Target, a bacterial TraR/DksA C4-type zinc finger protein: MPLKKKDLKRFRDLLEEKKAALLQNAQRTLHEDMALDSADLPDEMDLASSEYLQSFTFRLRGREKTFLKKIDHALAKLDGGSFGVCEECSEEISLKRLDARPETALCIRCKEDQEKVEKAYG

Starting minibinder: MSEIERLRQRRKEEMLEILRRVMRAYLEIGREAGEDPDEAMNGLIGLYKLAQNFIDAAGSSERVERLKESFERLMREDLEAYRAEFQ

Folding the sequences together gives this model.
């Protein structure tokens, strides 16, 4: 069933809210990175542990960027008129799924197939 | 307590606070993005072990005990809430 204009506005508002929350979290974690760079490490933290923590922080940044990219992609689909269409199978994504995951590019079936492949590789 | 010991204790406490906040941010992003909580837990295991080793090495103080409780609450309550929501 095609999405109504009211639904599209609601999903835009939800995506903007998610984006604002994500950017606030990213600002906070950037502050933590700067504290690590500028502070003497405690005696109990060896070099390998310090490198692990910094590597973890880069992974956190990567997850933030990936999620932001999904949100911005969904917002672009709203502007372009393709919001709510699965990018793999071209079927409509259910309203219930969009309410829970407005940033999704895949219907639930295609998402589950993708997860099965990802788990098989590890 | 000597000046050096006081600075070392402050650095320990500051590092524990940073570790806790990084772990919380990691869980919050995974939860908001709808990531599998088992994958999120796998990503946290090393950082959690680092925090536990750091707590064990930091000795005992009222502030360290409060931080220790905060870590345990994060892993027990926030991760359990995430698992419950993933369904």
């Amino acid at each position: 069933m095609p999405l109504k204009k009211k639904d599209l506005k609601r999903f835009r508002d939800l995506l903007e809210e998610k984006k604002a929350a994500l950017l606030q979290n990213a600002q906070r974690t950037l502050h933590e990175d700067m504290a690590l760079d500028s502070a003497d490490l405690p005696d109990e933290m060896d070099l390998a542990s310090s490198e692990y923590l910094q590597s973890f922080t880069f992974r956190l940044r990567g997850r933030e960027k990936t999620f932001l990219k999904k949100i911005d992609h969904a917002l672009a689909k709203l502007d372009g008129g393709s919001f709510g269409v699965c990018e793999e199978c071209s079927e409509e994504i259910s309203l219930k799924r969009l309410d829970a995951r407005p940033e999704t590019a895949l219907c639930i079936r295609c998402k589950e197939d993708q997860e099965k492949v990802e788990k098989a590789y590890g | 307590m000597s000046e050096i010991e006081r600075l070392r204790q402050r650095r320990k406490e500051e590092m524990l606070e940073i570790l806790r906040r990084v772990m919380r941010a990691y869980l919050e992003i995974g939860r908001e993005a709808g990531e599998d909580p088992d994958e999120a837990m796998n990503g946290l295991i090393g950082l959690y072990k680092l925090a536990q080793n750091f707590i064990d090495a930091a000795g005992s103080s009222e502030r360290v005990e409060r931080l220790k409780e905060s870590f345990e609450r994060l892993m027990r309550e926030d991760l359990e809430a995430y698992r419950a929501e993933f369904q």

The site was mostly helical. On the target, an acid-rich stretch from D33 to D46 led into a largely hydrophobic face with Y52, L53, F56, L60 and F67, bordered by K18 and R63. The binder lay against it with its first two helices. Every structure and effect on binding described here came from computer prediction, not from experiment. Each design mutated the baseline, meaning the best binder up to then, and was compared with it.

The first design, E28R/A33N/L50E, was predicted to be very harmful. No reliable bound structure emerged. In the baseline, binder A33 had rested on target F67 and binder L50 on target S49, while binder E28 only grazed target N25. Making two nonpolar contact residues polar may have been costly, since polar groups resist being buried.

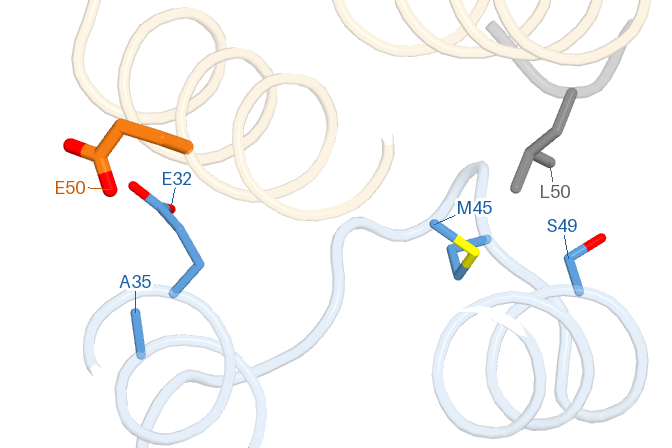
L50E laid onto the earlier pose near target M45 and S49, with the old side chain gray, the new one orange and target residues blue. Each close-up shows one of several predicted models, with close polar atoms joined by dashes; the text goes by what most predictions agree on, which may be fewer bonds.

Y26I/D36V/F54I was also strongly harmful in the prediction, and the complex could not be modelled with confidence. Binder Y26 had lain against target F56, L60 and R63, and binder F54 against target P42, E44 and M45. Both rings became branched aliphatic side chains at once, so their effects could not be separated. Binder D36 had no consistent partner.

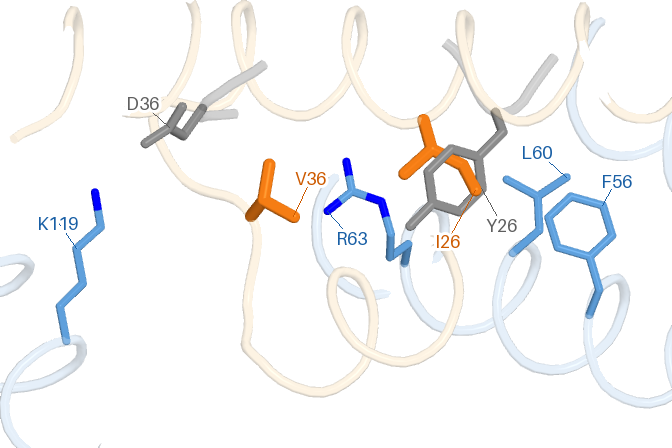
Y26I and D36V with target F56, L60, R63 and K119.

With I18L/G46P, the predicted harm was again large. Binder I18 had contacted target E32 and L36, and G46, in the second binder helix, had just brushed target Y52. The variant had no dependable pose, and the old contacts did not explain why.

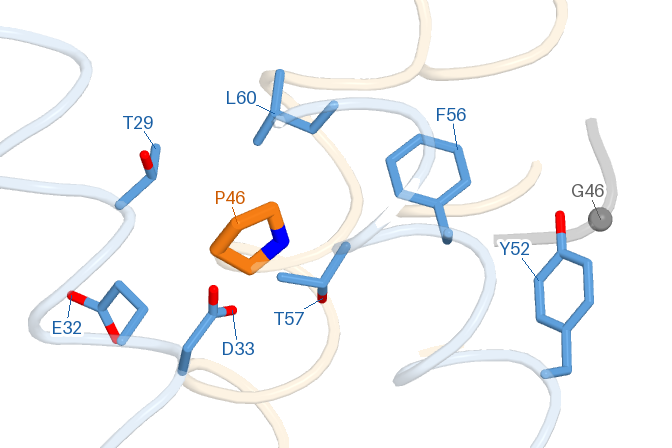
G46P laid onto the earlier pose, near target Y52, F56 and L60.

R24A/E32Q was predicted to be helpful and became the baseline. Binder position 24 had no regular partner before or after. Binder Q32 gave up the glutamate's salt bridge to target K18 but kept the backbone hydrogen bond to it and the contact with target F67. A neutral amide may have sat more comfortably beside that ring, though alanine's preference for helices could also have contributed.

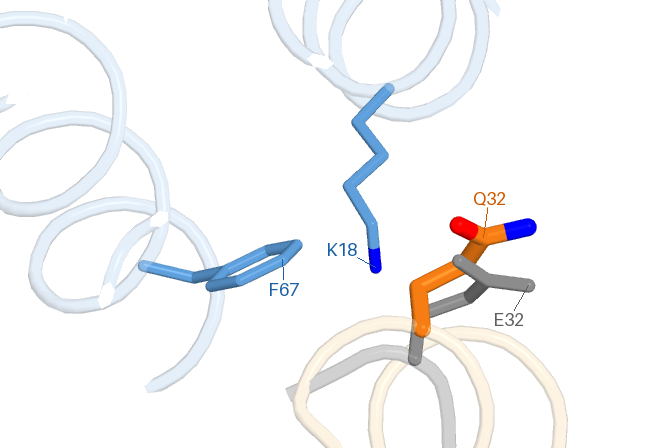
E32Q with target K18 and F67.

R21A/F54A came out as very harmful in the model. Binder A21 lost the arginine's salt bridge to target E32, and binder A54 touched target Y52 in place of M45 and S49. Binder L19 and L50 picked up target F56, but binder Y26 lost it. Removing a charge pair and a large hydrophobic surface together probably cost more than the new contacts repaid.

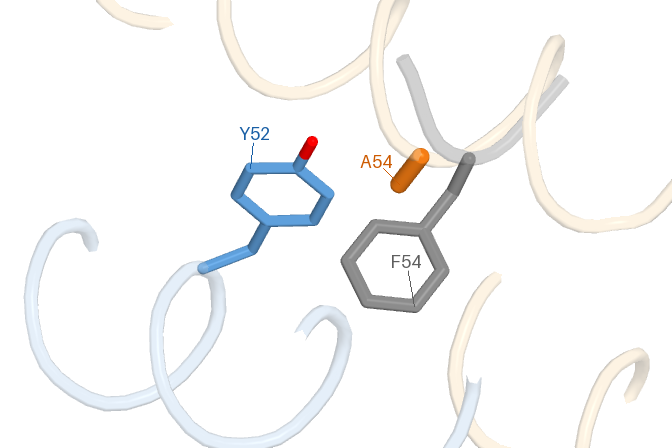
F54A near target Y52, with the old binder laid onto the new pose.

Large harm was predicted for L7M/E35Y, which left the binder without a credible placement. Binder L7 had hardly touched target L41, whereas E35, in a binder loop, had formed a salt bridge with target R63. Tyrosine could not supply that negative charge, making E35Y the likelier cause.

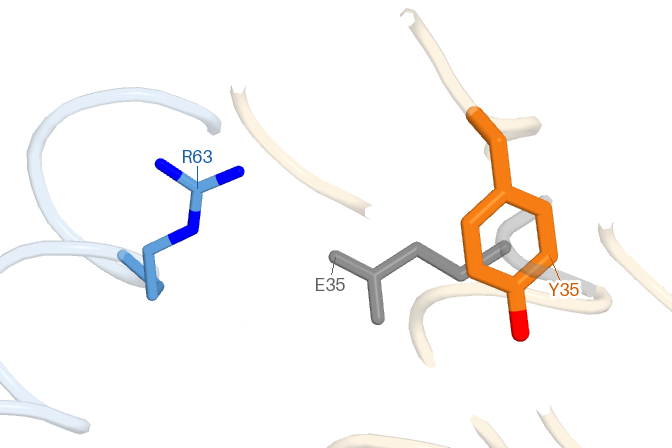
E35Y with target R63.

A25V/A33N/L79E was likewise predicted to be severely harmful, and its pose was uncertain. Binder A25 had sat just within reach of target N25, T29 and L60, perhaps with little room for valine. A33N again put a polar group where alanine had met target F67. L79E had no steady interface contact to lose, but might have disturbed the binder's third helix.

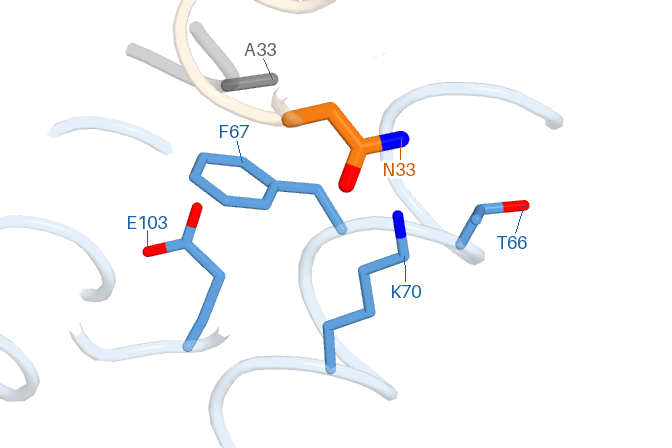
A33N with target T66, F67, K70 and E103.

The conservative pair L47I/I55L was predicted to be harmful, though less drastically. Binder L47 had packed against target Y52 and F56, but I47 met target R59 instead, and the pose shifted. Binder position 55 had no lasting contact either way. Isoleucine branches closer to the backbone than leucine and may have fitted the aromatic pair less well.

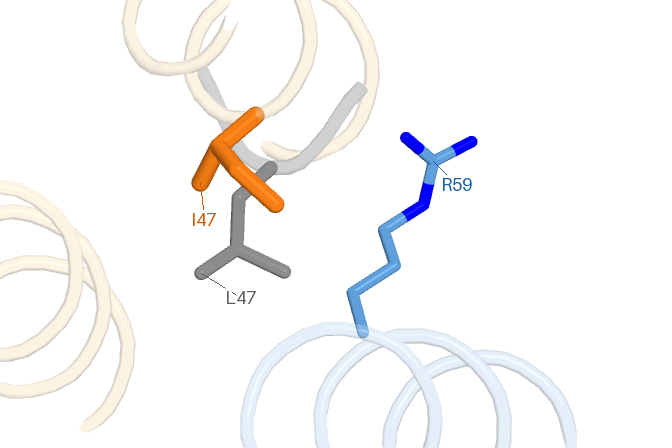
L47I near target R59, with the old binder laid onto the new pose.

For R11G/K12R/A33W, the model indicated a very harmful effect. Binder R11 had formed a salt bridge with target D46, and binder K12 with target D43 and D46. Neither replacement kept these. Binder W33 reached beyond target F67 to L22, R63 and E64, but the pose moved and binder I29 lost target E64 and F67. The tryptophan may have displaced its neighbour while the other end of the helix lost its charge pairing.

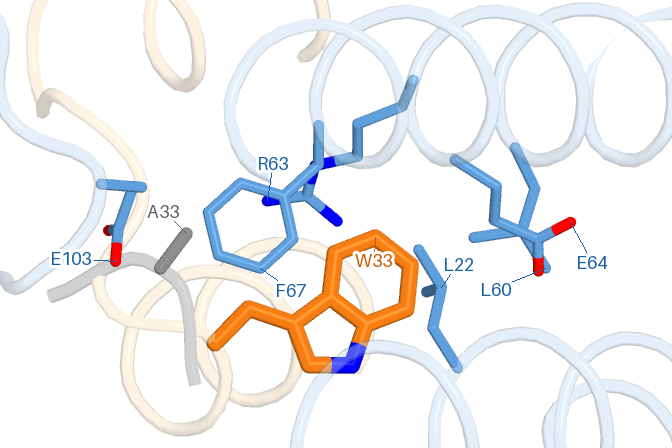
A33W with target L22, R63, E64 and F67.

I18L/I29L was predicted to be helpful and was carried forward. Binder L18 kept the isoleucine's current partners, target M34 and L53, and added target D33. Binder L29 kept target E64 and F67 and added R63. Binder R21 and A25 also gained backbone hydrogen bonds with target R28 and N25, respectively, although binder Y26 lost one with target R63. Leucine's shape and greater helix preference may have seated the first helix better.

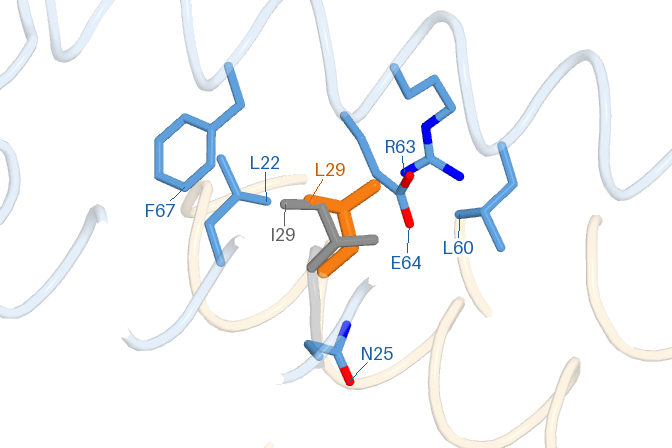
I29L with target R63, E64 and F67 among its surroundings.

R10S/Y26F proved harmful in the prediction. Binder F26 still lay against target F56, L60 and R63, but lacked the tyrosine's hydrogen bond to R63. Binder position 10 had no steady partner, yet nearby K12 traded its salt bridges with target D43 and D46 for one with target E44. With changes at both places, the cause remained unclear.

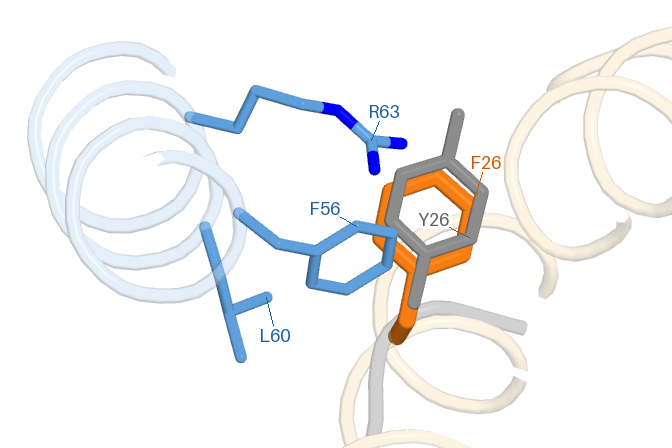
Y26F with target F56, L60 and R63.

The prediction for R11E/A24G was very harmful, with no trustworthy complex. Binder R11 had lain against target L36, D40 and D46, forming a salt bridge with D40, so a glutamate there would probably have been repelled. Binder A24 had only grazed target R28, but glycine could have loosened the helix.

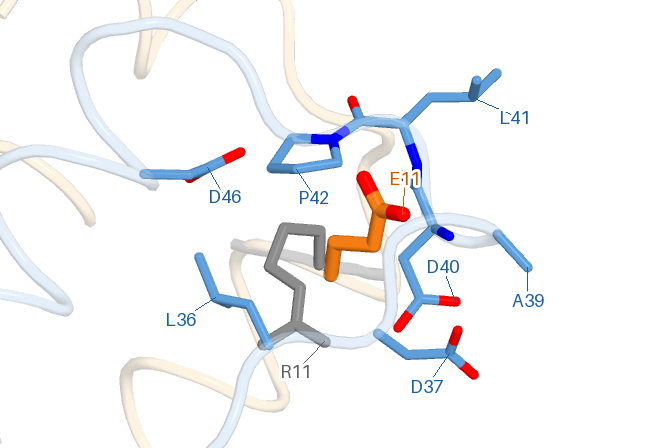
R11E laid onto the earlier pose, among target L36, D37, D40 and D46.

Y26A/G46P/N53A was predicted to be helpful and became the new baseline. Binder A26 kept contact with target F56 and L60 while giving up R63, so neither the ring nor its hydrogen bond was essential. Binder P46 packed against target Y52, which glycine had merely brushed, and binder L50 joined it. Binder position 53 remained marginal to target M45. Proline against an aromatic ring is often favorable, and better packing around Y52 was a plausible source of the gain. Both I18L and G46P, which had fared badly on the starting binder, were now in the baseline, suggesting that their effects depended on context.

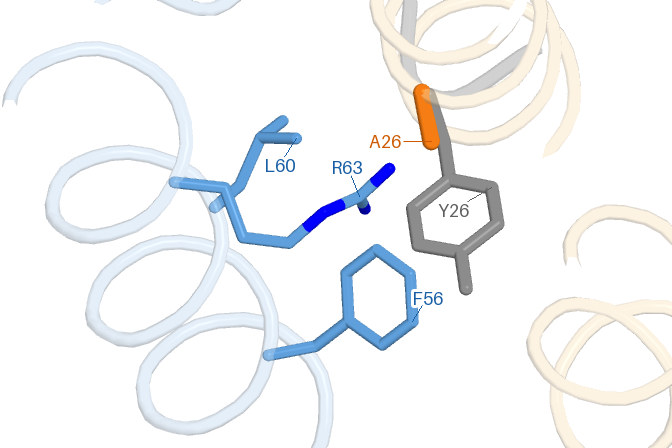
Y26A with target F56, L60 and R63.

A25V/L29I was computed to be highly harmful. Binder V25 touched target L30 and lost the backbone hydrogen bond to target N25. Binder I29 kept target E64 but exchanged R63 for L60, and binder V22 lost target T29. Two side chains branching near the backbone, one turn apart, may have kept the helix from lying close.

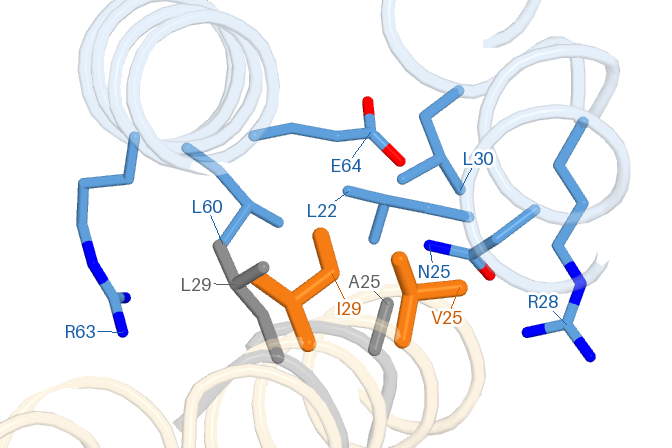
L29I and A25V with target N25, L30, L60, R63 and E64.

V22Q/A25H/R31Q was predicted to be very harmful too. Binder Q22 and H25 made new hydrogen bonds to target T57 and T29, respectively. However, position 25 again lost target N25, and binder R21 lost its hydrogen bond to target R28 and its packing on target D33. Binder position 31 stayed peripheral. Crowding at 25, or a polar amide against target L53 and F56, could have outweighed the new bonds.

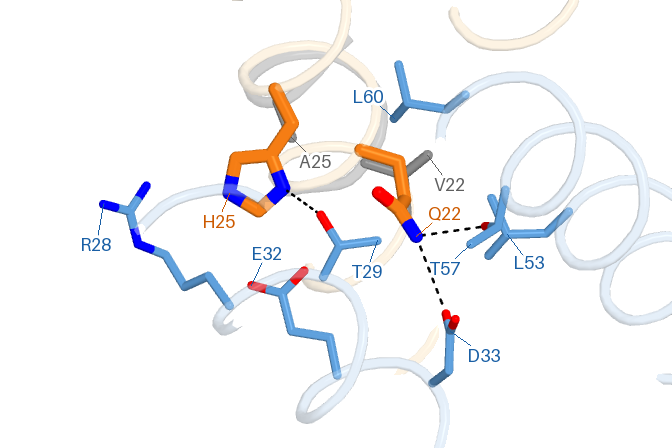
V22Q and A25H with target R28, T29, L53 and T57.

Severe harm was also the prediction for R21V/A24Y/F54Y, which produced no convincing pose. Valine could not reproduce binder R21's salt bridge to target D33 or its hydrogen bond to the backbone of target R28. The tyrosines added bulk near target R28 and a hydroxyl where binder F54 had met target M45, D46 and S49. Any of these might have been responsible.

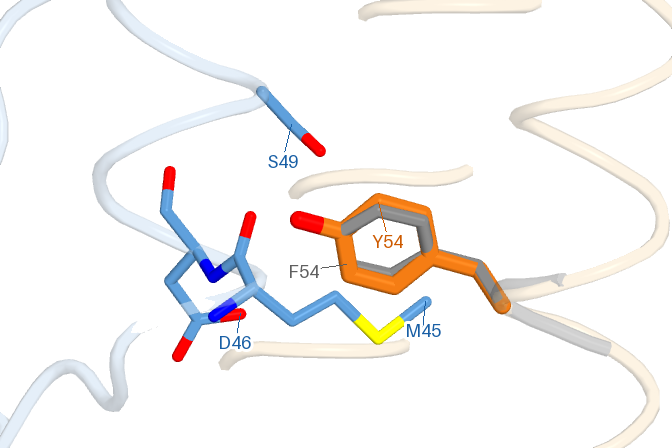
F54Y laid onto the earlier pose, with target M45, D46 and S49.

E35R/P46K was predicted to be very harmful, and the binder's position was unresolved. E35R put a positive charge where glutamate had paired with target R63, and P46K replaced the compact ring against target Y52 with a flexible, charged chain. Repulsion and lost packing were both plausible causes.

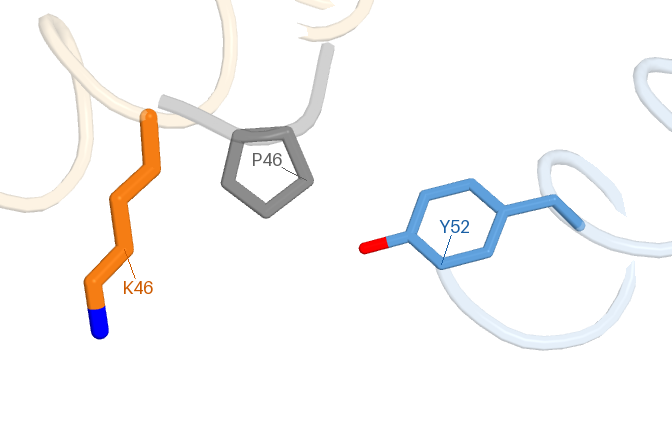
P46K laid onto the earlier pose, beside target Y52.

The best design overall carried I18L/R24A/Y26A/I29L/E32Q/G46P/N53A. It was predicted to be far better than the start, with a confidently modelled interface.

Final minibinder: MSEIERLRQRRKEEMLELLRRVMAAALELGRQAGEDPDEAMNGLIPLYKLAQAFIDAAGSSERVERLKESFERLMREDLEAYRAEFQ

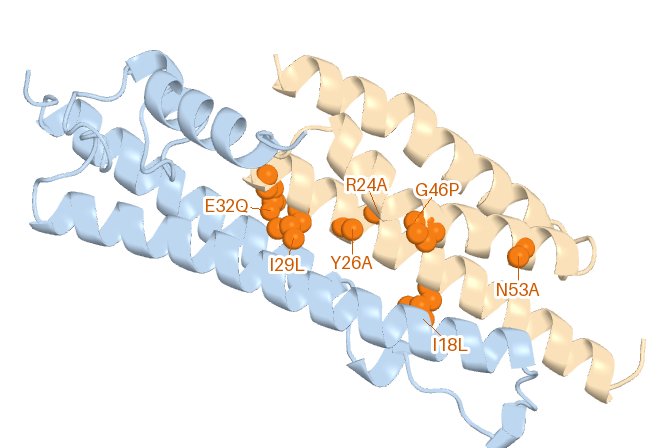
The whole final complex, with the target pale blue, the binder pale orange and side chains that differ from the start as orange spheres.

Because mutations always came in groups, the preferences at single positions remained inferences. The predictions favored a nonpolar core, with binder L18, L19, V22 and A26 along target L53, F56 and L60, and binder L29 against target R63 and E64. On the second binder helix, they favored P46, L47 and L50 around target Y52, and F54 against target M45, D46 and S49. Binder positions 25 and 33 did best as alanine, and neutral Q32 suited target K18 and F67.

Around that core, the predictions favored complementary charges: binder R11 and K12 for target D40, D43 and D46, binder R21 for target D33, and binder E35 for target R63. The changes to avoid, by these predictions, were removing or reversing those charges, enlarging binder A25 or A33, putting polar groups into the core, replacing binder F54, and using isoleucine in place of leucine at binder positions 29 or 47.